# Design review: a minibinder against a Bacteroidota DUF4242 domain-containing protein

The starting design is a 92-residue minibinder that lays its second helix across a strand and an adjoining loop of the target, a DUF4242 domain-containing protein from Bacteroidota.

Target sequence, possibly one domain of the full protein: MKKFIIERELPGAGKLTPSELKSIATKSCEVVDNLEAQYHWIQTFVTDNKLYCVHIAPDRETVLEHARQGGFPADKVSEVRSIMDPTTSA

Starting design: SGEERRRIDLLIARSIERARRALRKGKKKRVRESMQTFLRYLKVNGYSEREARQIMRRFRKKAREMLGGVEPEYVKIILKFLEEAFEEIILQ

Backbone model:
């Protein structure tokens, strides 16, 4: 299982209402539940015009299939190779 | 923080409800995946083993509150998969 950061261009994303966010999240959960592959949607950071999604999946192709089934843009899909934080300095 | 605690409590309740729906459909694999998604959220967001154990106690309490009176057999299954996910994701 690999961790991915997905960047999605979505003009006006920062102005999405709670109802609109709920609709998007509902669709994402439905897609996850219907995928044959093991898939974990962890969280999404919503900025002014862009989403940064954290997913765990077997491969990039599965991430793209989730995006396709949900009708979500997947403008950049990056595999996380390592994590660095202040404890790394130890 | 109160906002972070509230978010975790909402994720707990959602994880339990998704697991309950999966059990009603006989889909134990989906129960395991729901527990794994929750524990992976904690790991991605940097919760320590100690913090995760505290959150696990809240999870168990909530599962018993939500399901223990009507569906106690579901509580057993959910908590078994939760412990397995904790060992796999947090302890390893």
């Amino acid at each position: 299982m690999k961790k991915f950061i997905i960047e999605r261009e979505l003009p006006g994303a920062g102005k999405l209402t709670p109802s609109e966010l709920k609709s998007i999240a509902t669709k994402s959960c439905e897609v996850v539940d219907n995928l044959e592959a093991q898939y974990h949607w962890i969280q999404t950071f919503v900025t002014d015009n862009k989403l940064y999604c954290v997913h765990i999946a077997p491969d990039r192709e599965t991430v793209l299939e989730h995006a396709r089934q949900g009708g979500f843009p997947a403008d950049k899909v990056s595999e996380v190779r390592s994590i660095m934080d202040p404890t790394t300095s130890a | 923080s109160g906002e972070e605690r509230r978010r975790i409590d909402l994720l707990i309740a959602r994880s339990i409800e998704r697991a309950r729906r999966a059990l009603r459909k006989g889909k134990k694999k989906r129960v395991r995946e729901s527990m794994q998604t929750f524990l992976r959220y904690l790991k991605v967001n940097g919760y320590s083993e100690r913090e995760a154990r505290q959150i696990m106690r809240r999870f168990r309490k909530k599962a018993r509150e939500m399901l223990g009176g009507v569906e106690p057999e579901y509580v057993k299954i959910i908590l078994k998969f939760l412990e397995e996910a904790f060992e796999e994701i947090i302890l390893q």

At one end of the interface, binder Arg18 from helix 1 and Arg30 from helix 2 meet target Asp33, which sits at the end of a helix. In the middle, binder Glu33 and Gln36 face Gln38 in the target loop. Farther along, binder Thr37, Arg40, Tyr41, Val44 and Asn45 cover the target strand residues His40, Ile42, Gln43 and Ile56.

All structures here are predicted, and the binding outcomes are computed from them rather than measured. Each candidate is made from the working design, the best so far, and its substitutions carry forward only if it replaces that design.

## 1. R30N

Binder Arg30 rests against target Asp33 and hydrogen bonds to the backbone of target Asp33 and Leu35. The predicted effect of R30N on affinity is detrimental. The candidate has no reliable placement on the target. Asparagine is much shorter than arginine and probably cannot span the same stretch of backbone, which the starting interface may depend on.

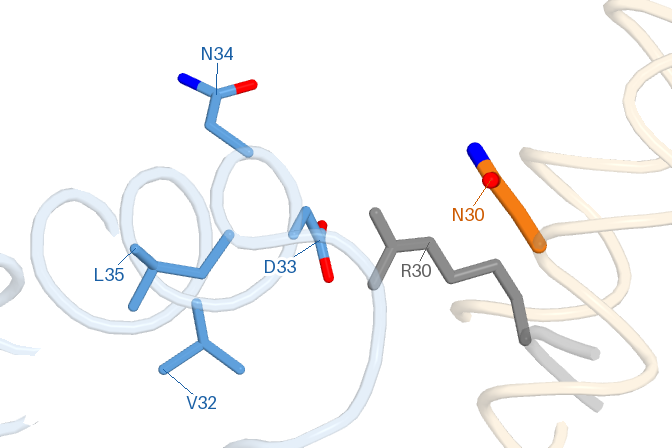
R30N beside target Asp33 and Leu35, with the old side chain in gray, the new one in orange and target residues in blue. Here and below, any dashes link polar atoms that lie close in one sampled model; only those that persist from model to model count as bonds in the text.

## 2. Q36L/T37Y/V44Q

Along helix 2, binder Gln36 hydrogen bonds to target Gln38, binder Thr37 to target His40, and binder Val44 lies against target Ile42. Versus the working design, this candidate is predicted to be the weaker binder. Its pose is uncertain. Disturbed hydrogen bonds or a polar amide beside an isoleucine could each be costly, but their effects cannot be separated here.

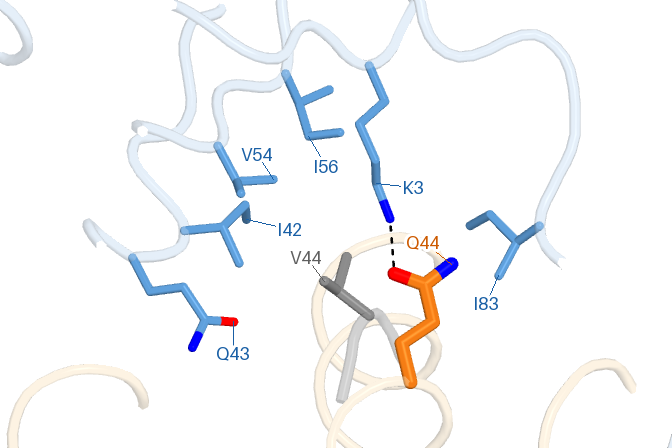
V44Q near target Lys3, Ile42, Gln43 and Ile56.

## 3. R30M/Q36M/Y41F

Binder Arg30 bonds to the target backbone, binder Gln36 to target Gln38, and binder Tyr41 leans on target Ile42 and Gln43. Checked in silico, R30M/Q36M/Y41F looks like a downgrade. No dependable binding geometry emerges. Each substitution removes a hydrogen-bonding group, which suggests that nonpolar bulk alone is insufficient across this set of positions.

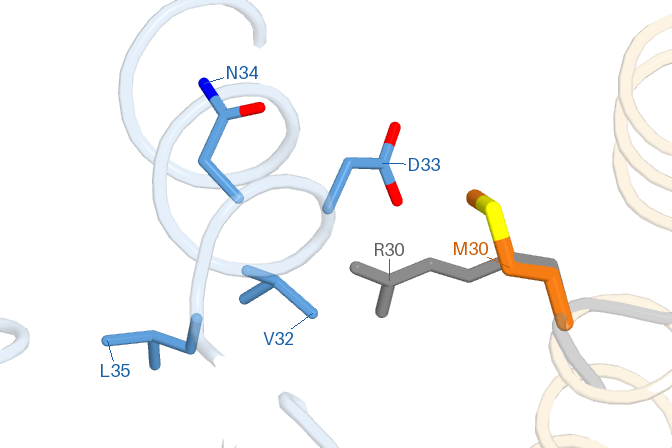
R30M, overlaid on the earlier design's pose, beside target Asp33 and Leu35.

## 4. Y41H

This substitution changes only binder Tyr41, whose side chain covers target Ile42 and Gln43. Following Y41H, the modelled complex shows impaired binding. The histidine's contacts cannot be assigned with confidence. Its smaller, more polar ring is plausibly a poorer cover for a hydrophobic isoleucine.

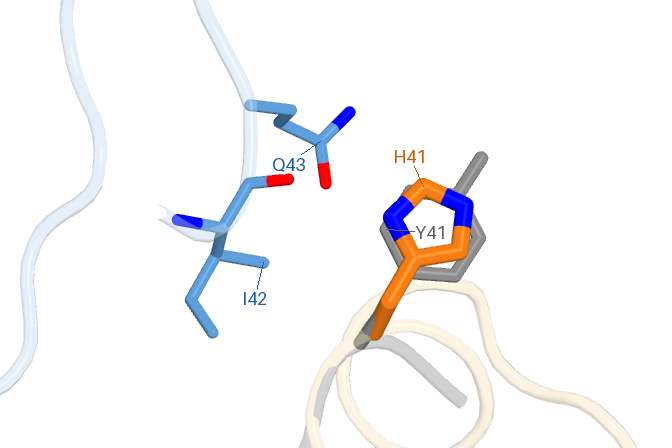
Y41H with target Ile42 and Gln43.

## 5. R18H

Binder Arg18 reaches from helix 1 to form a salt bridge with target Asp33. The computed binding outcome for R18H, compared with the working design, is a loss. The pose is unreliable, but histidine is shorter and mostly uncharged at neutral pH, so it is unlikely to keep the charge pair.

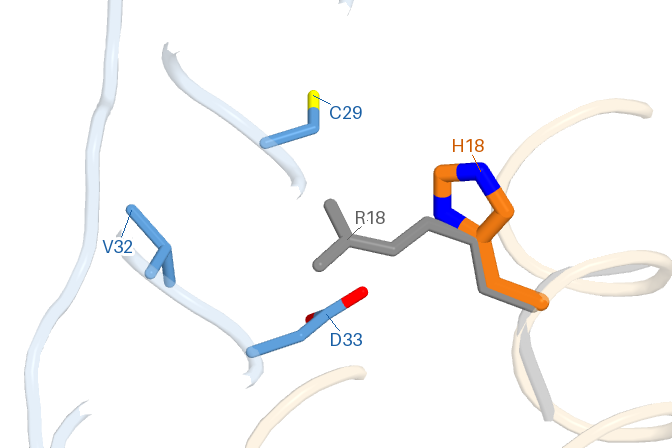
R18H, overlaid on the earlier design's pose, near target Cys29, Val32 and Asp33.

## 6. K29R/E33Y/N45K

Binder Lys29 only grazes target Glu36, binder Glu33 lies against target Gln38, and binder Asn45 hydrogen bonds to target Gln43. The expected effect of K29R/E33Y/N45K on affinity is detrimental. The complex is poorly defined. A bulky ring by the loop or the loss of the asparagine's hydrogen bond might be responsible, though neither is isolated.

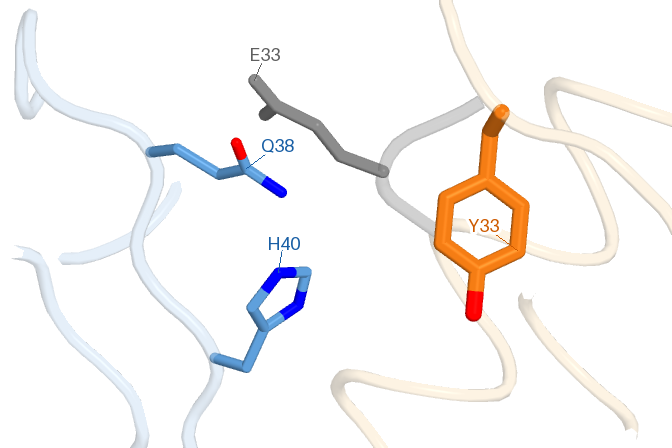
E33Y, overlaid on the earlier design's pose, near target Gln38 and His40.

## 7. R18F

Phenylalanine replaces binder Arg18, the salt-bridge partner of target Asp33. Against the working design, the R18F candidate is expected to bind more weakly. It has no trustworthy pose. A neutral hydrocarbon ring cannot form a salt bridge, and together with R18H this suggests that the position needs charge and reach.

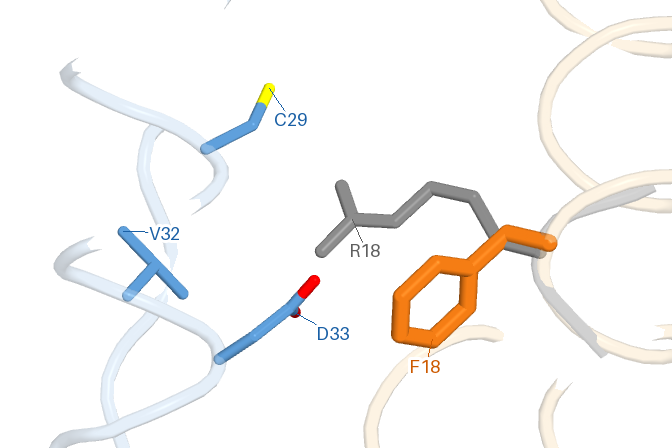
R18F, overlaid on the earlier design's pose, near target Cys29, Val32 and Asp33.

## 8. T37Y

Binder Thr37, central to the interface, both touches target His40 and hydrogen bonds to it. In silico, T37Y looks like a step down in binding. The new contacts are uncertain. Tyrosine keeps a hydroxyl but carries it much farther from the helix, so it probably overshoots the histidine and crowds a close approach.

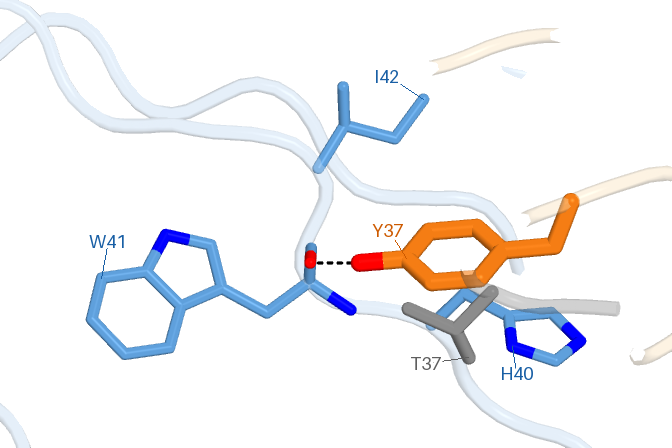
T37Y with target His40, Trp41 and Ile42.

## 9. Y41L

Leucine takes the place of binder Tyr41, which lies over target Ile42 and Gln43. After Y41L, the complex is predicted to bind less well. The binder cannot be placed with confidence. Leucine is ordinarily a good neighbor for isoleucine, so the result suggests that tyrosine's shape or hydroxyl matters beyond simple hydrophobicity.

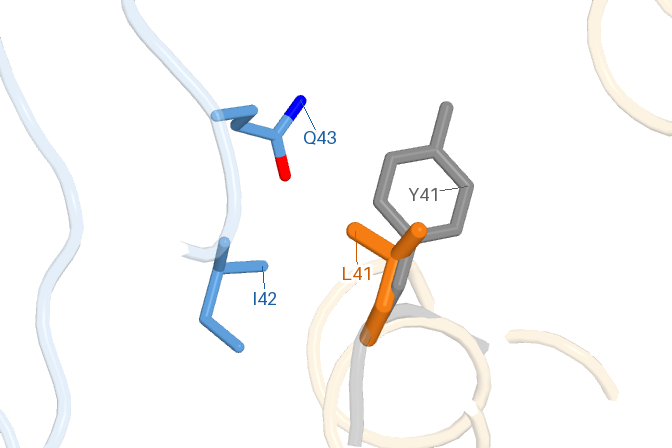
Y41L, overlaid on the earlier design's pose, with target Ile42 and Gln43.

## 10. E33L

Binder Glu33 sits against Gln38 in the target loop. With the working design as the reference, the predicted binding outcome for E33L is a loss. There is no firm pose to inspect. A polar side chain may suit the glutamine amide and nearby backbone better than leucine does.

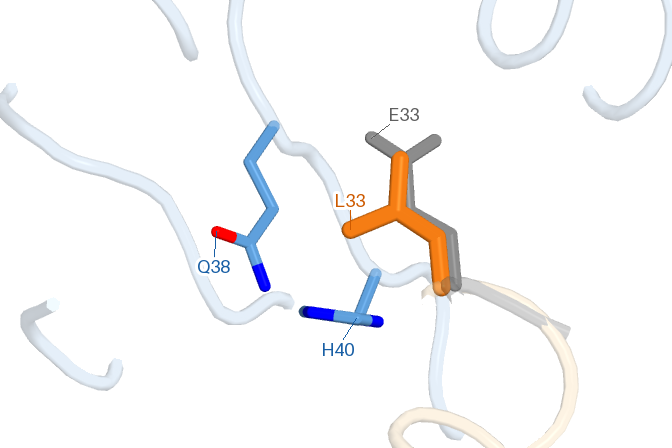
E33L, overlaid on the earlier design's pose, near target Gln38 and His40.

## 11. V44Y

Binder Val44 makes a compact hydrophobic contact with target Ile42. The modelled effect of V44Y on affinity is unfavorable. Where the tyrosine settles is unclear, but its large ring may not fit where valine does and could hold helix 2 away from the strand.

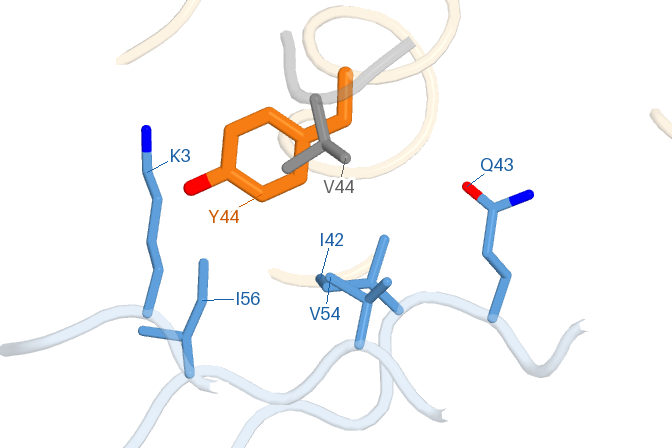
V44Y among target Lys3, Ile42, Gln43, Val54 and Ile56.

## 12. T37D/V44T/N45Q

Binder Thr37, Val44 and Asn45 meet target His40, Ile42 and Gln43, respectively. Next to the working design, this candidate is predicted to bind more weakly, so the starting sequence stays in place. The binding mode is unresolved. Added charge, a hydroxyl at a hydrophobic contact and a longer amide are all possible causes.

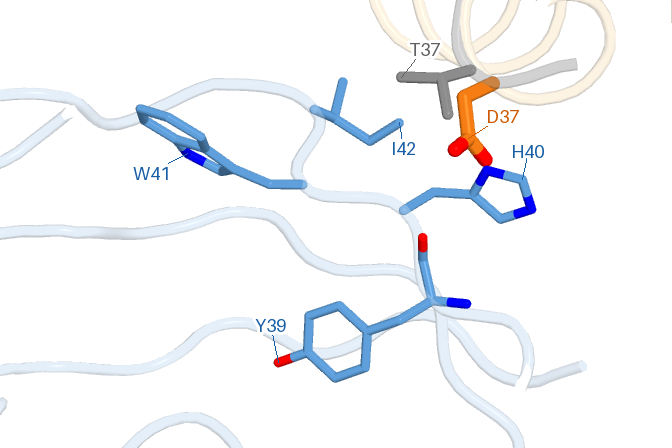
T37D, overlaid on the earlier design's pose, with target Tyr39, His40, Trp41 and Ile42.

## 13. S34R

Binder Ser34, on helix 2, makes no consistent contact with the target. Checked in silico, S34R looks like a large upgrade, and the candidate becomes the working design.

Binder Arg34 forms a salt bridge with target Asp33 and hydrogen bonds to the backbone of target Tyr39. Binder Arg18 also comes to rest against target Cys29. Arginine apparently crosses a gap that serine cannot, and its guanidinium group can donate hydrogen bonds in several directions. That probably ties the target's helix and loop to the binder, from a position that had no steady contact to give up.

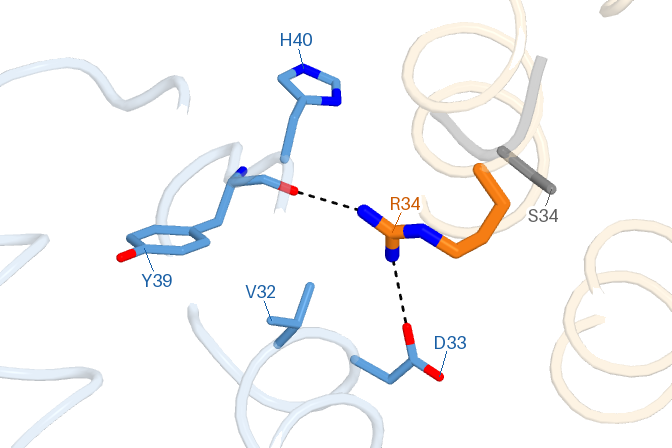
S34R with target Val32, Asp33, Tyr39 and His40.

## 14. R40Y

Binder Arg40 lies across target His40 and Ile56, with no salt bridge to the target. Following R40Y, the modelled complex shows improved binding, and the substitution joins S34R in the working design.

Binder Tyr40 covers the same target residues, while binder Gln36 gains contact with target His40. The arginine seems to serve mainly as a packing surface. A rigid, uncharged ring probably does that job better against a histidine and an isoleucine.

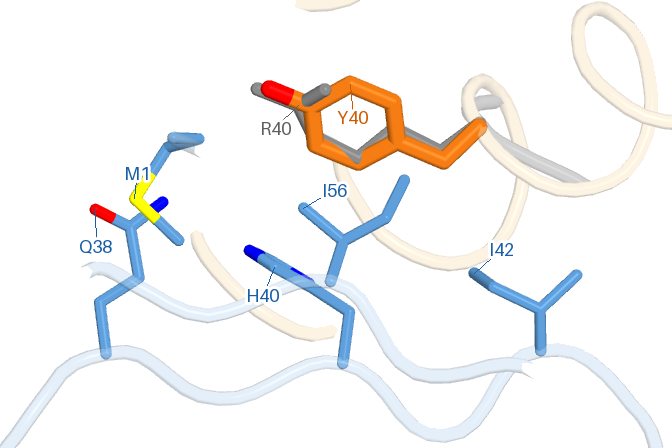
R40Y among target Met1, Gln38, His40, Ile42 and Ile56.

## 15. Y41L

Y41L is now made alongside S34R/R40Y, where binder Tyr41 rests on target Ile42. Relative to the working design, the computed binding outcome is a large loss, and tyrosine stays.

Binder Leu41 still touches target Ile42, as binder Tyr40 now does too, while binder Arg30 loses its packing against target Asp33. These modest shifts do not explain the size of the drop. Leucine fares worse in both backgrounds, so keeping a contact is evidently no guarantee of keeping its value.

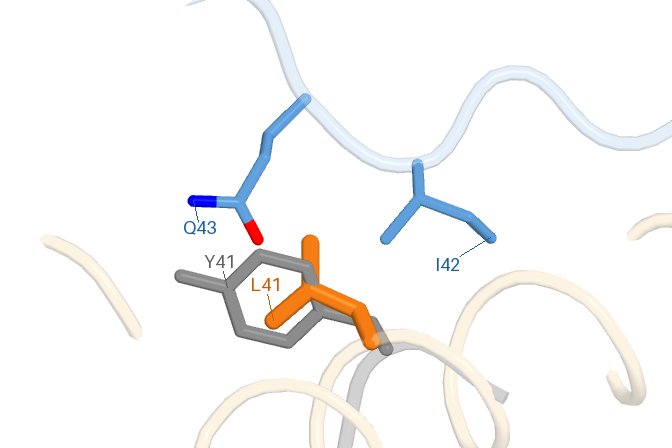
Y41L beside target Ile42 and Gln43.

## 16. R30E

This substitution reverses the charge of binder Arg30, which touches target Asp33 and bonds to the backbone of target Asp33 and Leu35. The predicted effect on affinity is strongly detrimental, and R30E is dropped. No credible pose remains. Glutamate cannot donate hydrogen bonds to backbone carbonyls, and it is probably repelled by target Asp33 and Glu36.

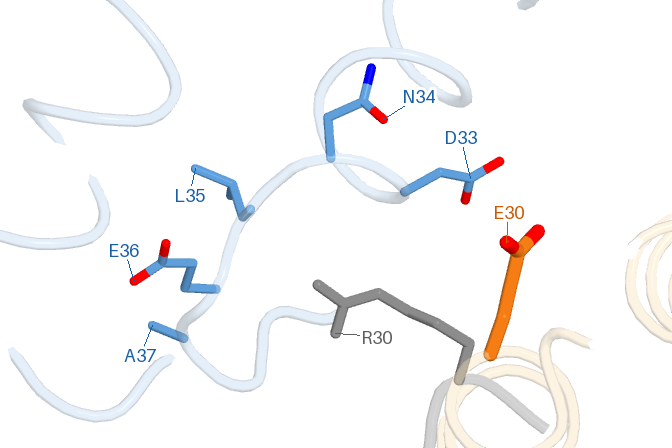
R30E alongside target Asp33, Asn34, Leu35, Glu36 and Ala37.

## 17. R30N/V31A/E33N

Binder Arg30 holds the target backbone at Asp33 and Leu35, binder Val31 has no lasting target contact, and binder Glu33 adjoins target Gln38. Versus the working design, this candidate is predicted to be the stronger binder, and all three substitutions carry forward.

Binder Asn30 keeps a hydrogen bond to the backbone of target Asp33, binder Asn33 stays against target Gln38, and binder Ala31 still makes no steady contact. Binder Tyr40 additionally reaches target Met1. R30N alone is unfavorable in the starting design, so context seems to matter: binder Arg34 may now secure this region well enough for a shorter donor to serve. Removing a negative charge near an acidic target patch could also help, but no single substitution can be credited.

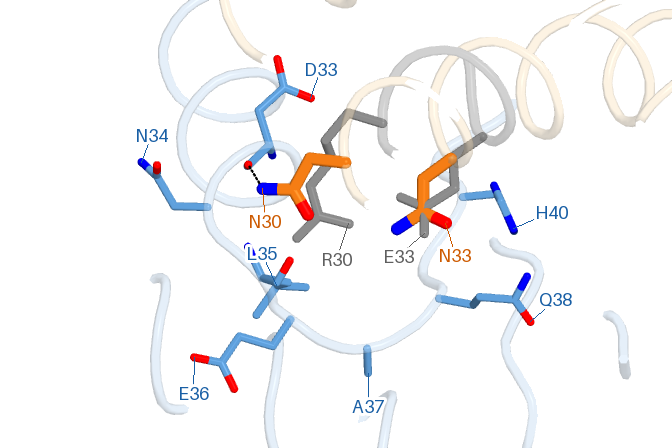
R30N and E33N with target Asp33, Leu35, Glu36, Gln38 and His40.

## 18. R18N

Binder Arg18 touches target Cys29 and, like binder Arg34, forms a salt bridge with target Asp33. Evaluated in silico, R18N looks like a downgrade, so the working design is retained.

Binder Asn18 has no stable contact with the target, and helix 2 adjusts. Binder Asn30 settles against target Asp33, and binder Asn33 bonds to the backbone of target Tyr39. Binder Arg34 loses its own bond to that backbone and touches target Cys29. These changes apparently fail to make up for the salt bridge from helix 1.

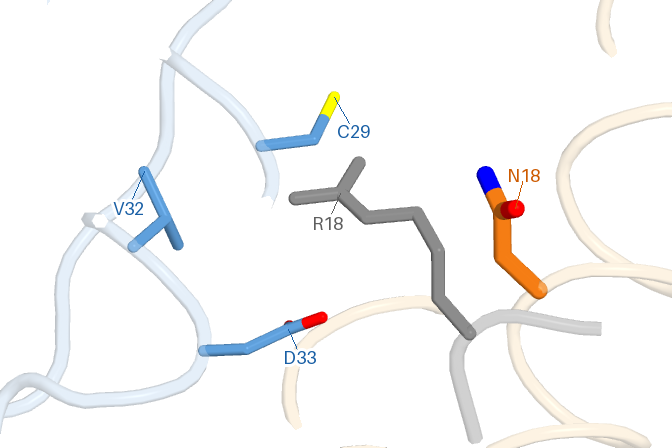
R18N near target Cys29, Val32 and Asp33.

## The final design and what the target wants

The best design overall is candidate 17, which carries R30N/V31A/E33N/S34R/R40Y. It is predicted to bind far better than the start, and its interface is modelled with confidence.

Final design: SGEERRRIDLLIARSIERARRALRKGKKKNARNRMQTFLYYLKVNGYSEREARQIMRRFRKKAREMLGGVEPEYVKIILKFLEEAFEEIILQ

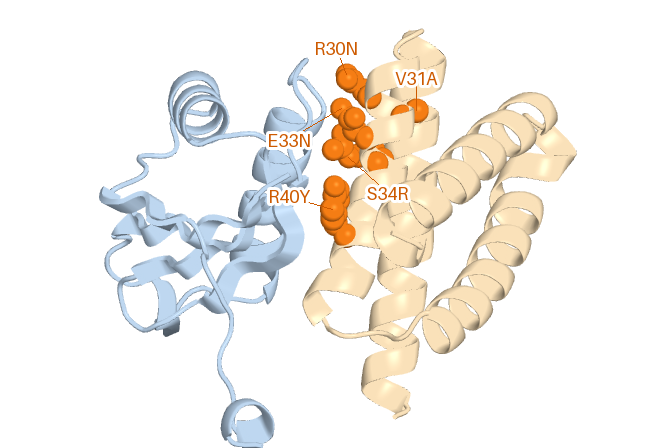
The whole final complex, with the target in pale blue, the binder in pale orange and side chains that differ from the start as orange spheres.

The predictions favor long, positively charged side chains around target Asp33. Binder Arg34 brings the largest computed gain, and binder Arg18 outperforms histidine, phenylalanine and asparagine. Binder position 30 appears to want a hydrogen-bond donor for the target backbone, with asparagine favored only in the company of the other final substitutions.

Through the middle, they favor polar side chains of modest size: binder Asn33 and Gln36 at target Gln38, and binder Thr37 at target His40. At the edges, binder Lys29 bonds to the backbone of target Glu36 and binder Asn45 to target Gln43. Binder positions 29, 36 and 45 change only in combinations, so their individual preferences remain open.

Over the target strands, the predictions favor binder Tyr40 against target Met1, His40 and Ile56, binder Tyr41 against target Ile42, and compact binder Val44 against target Lys3 and Ile42. On the binder, they argue against glutamate at 30, leucine at 33, a bulky ring at 37 or 44, and histidine or leucine in place of Tyr41.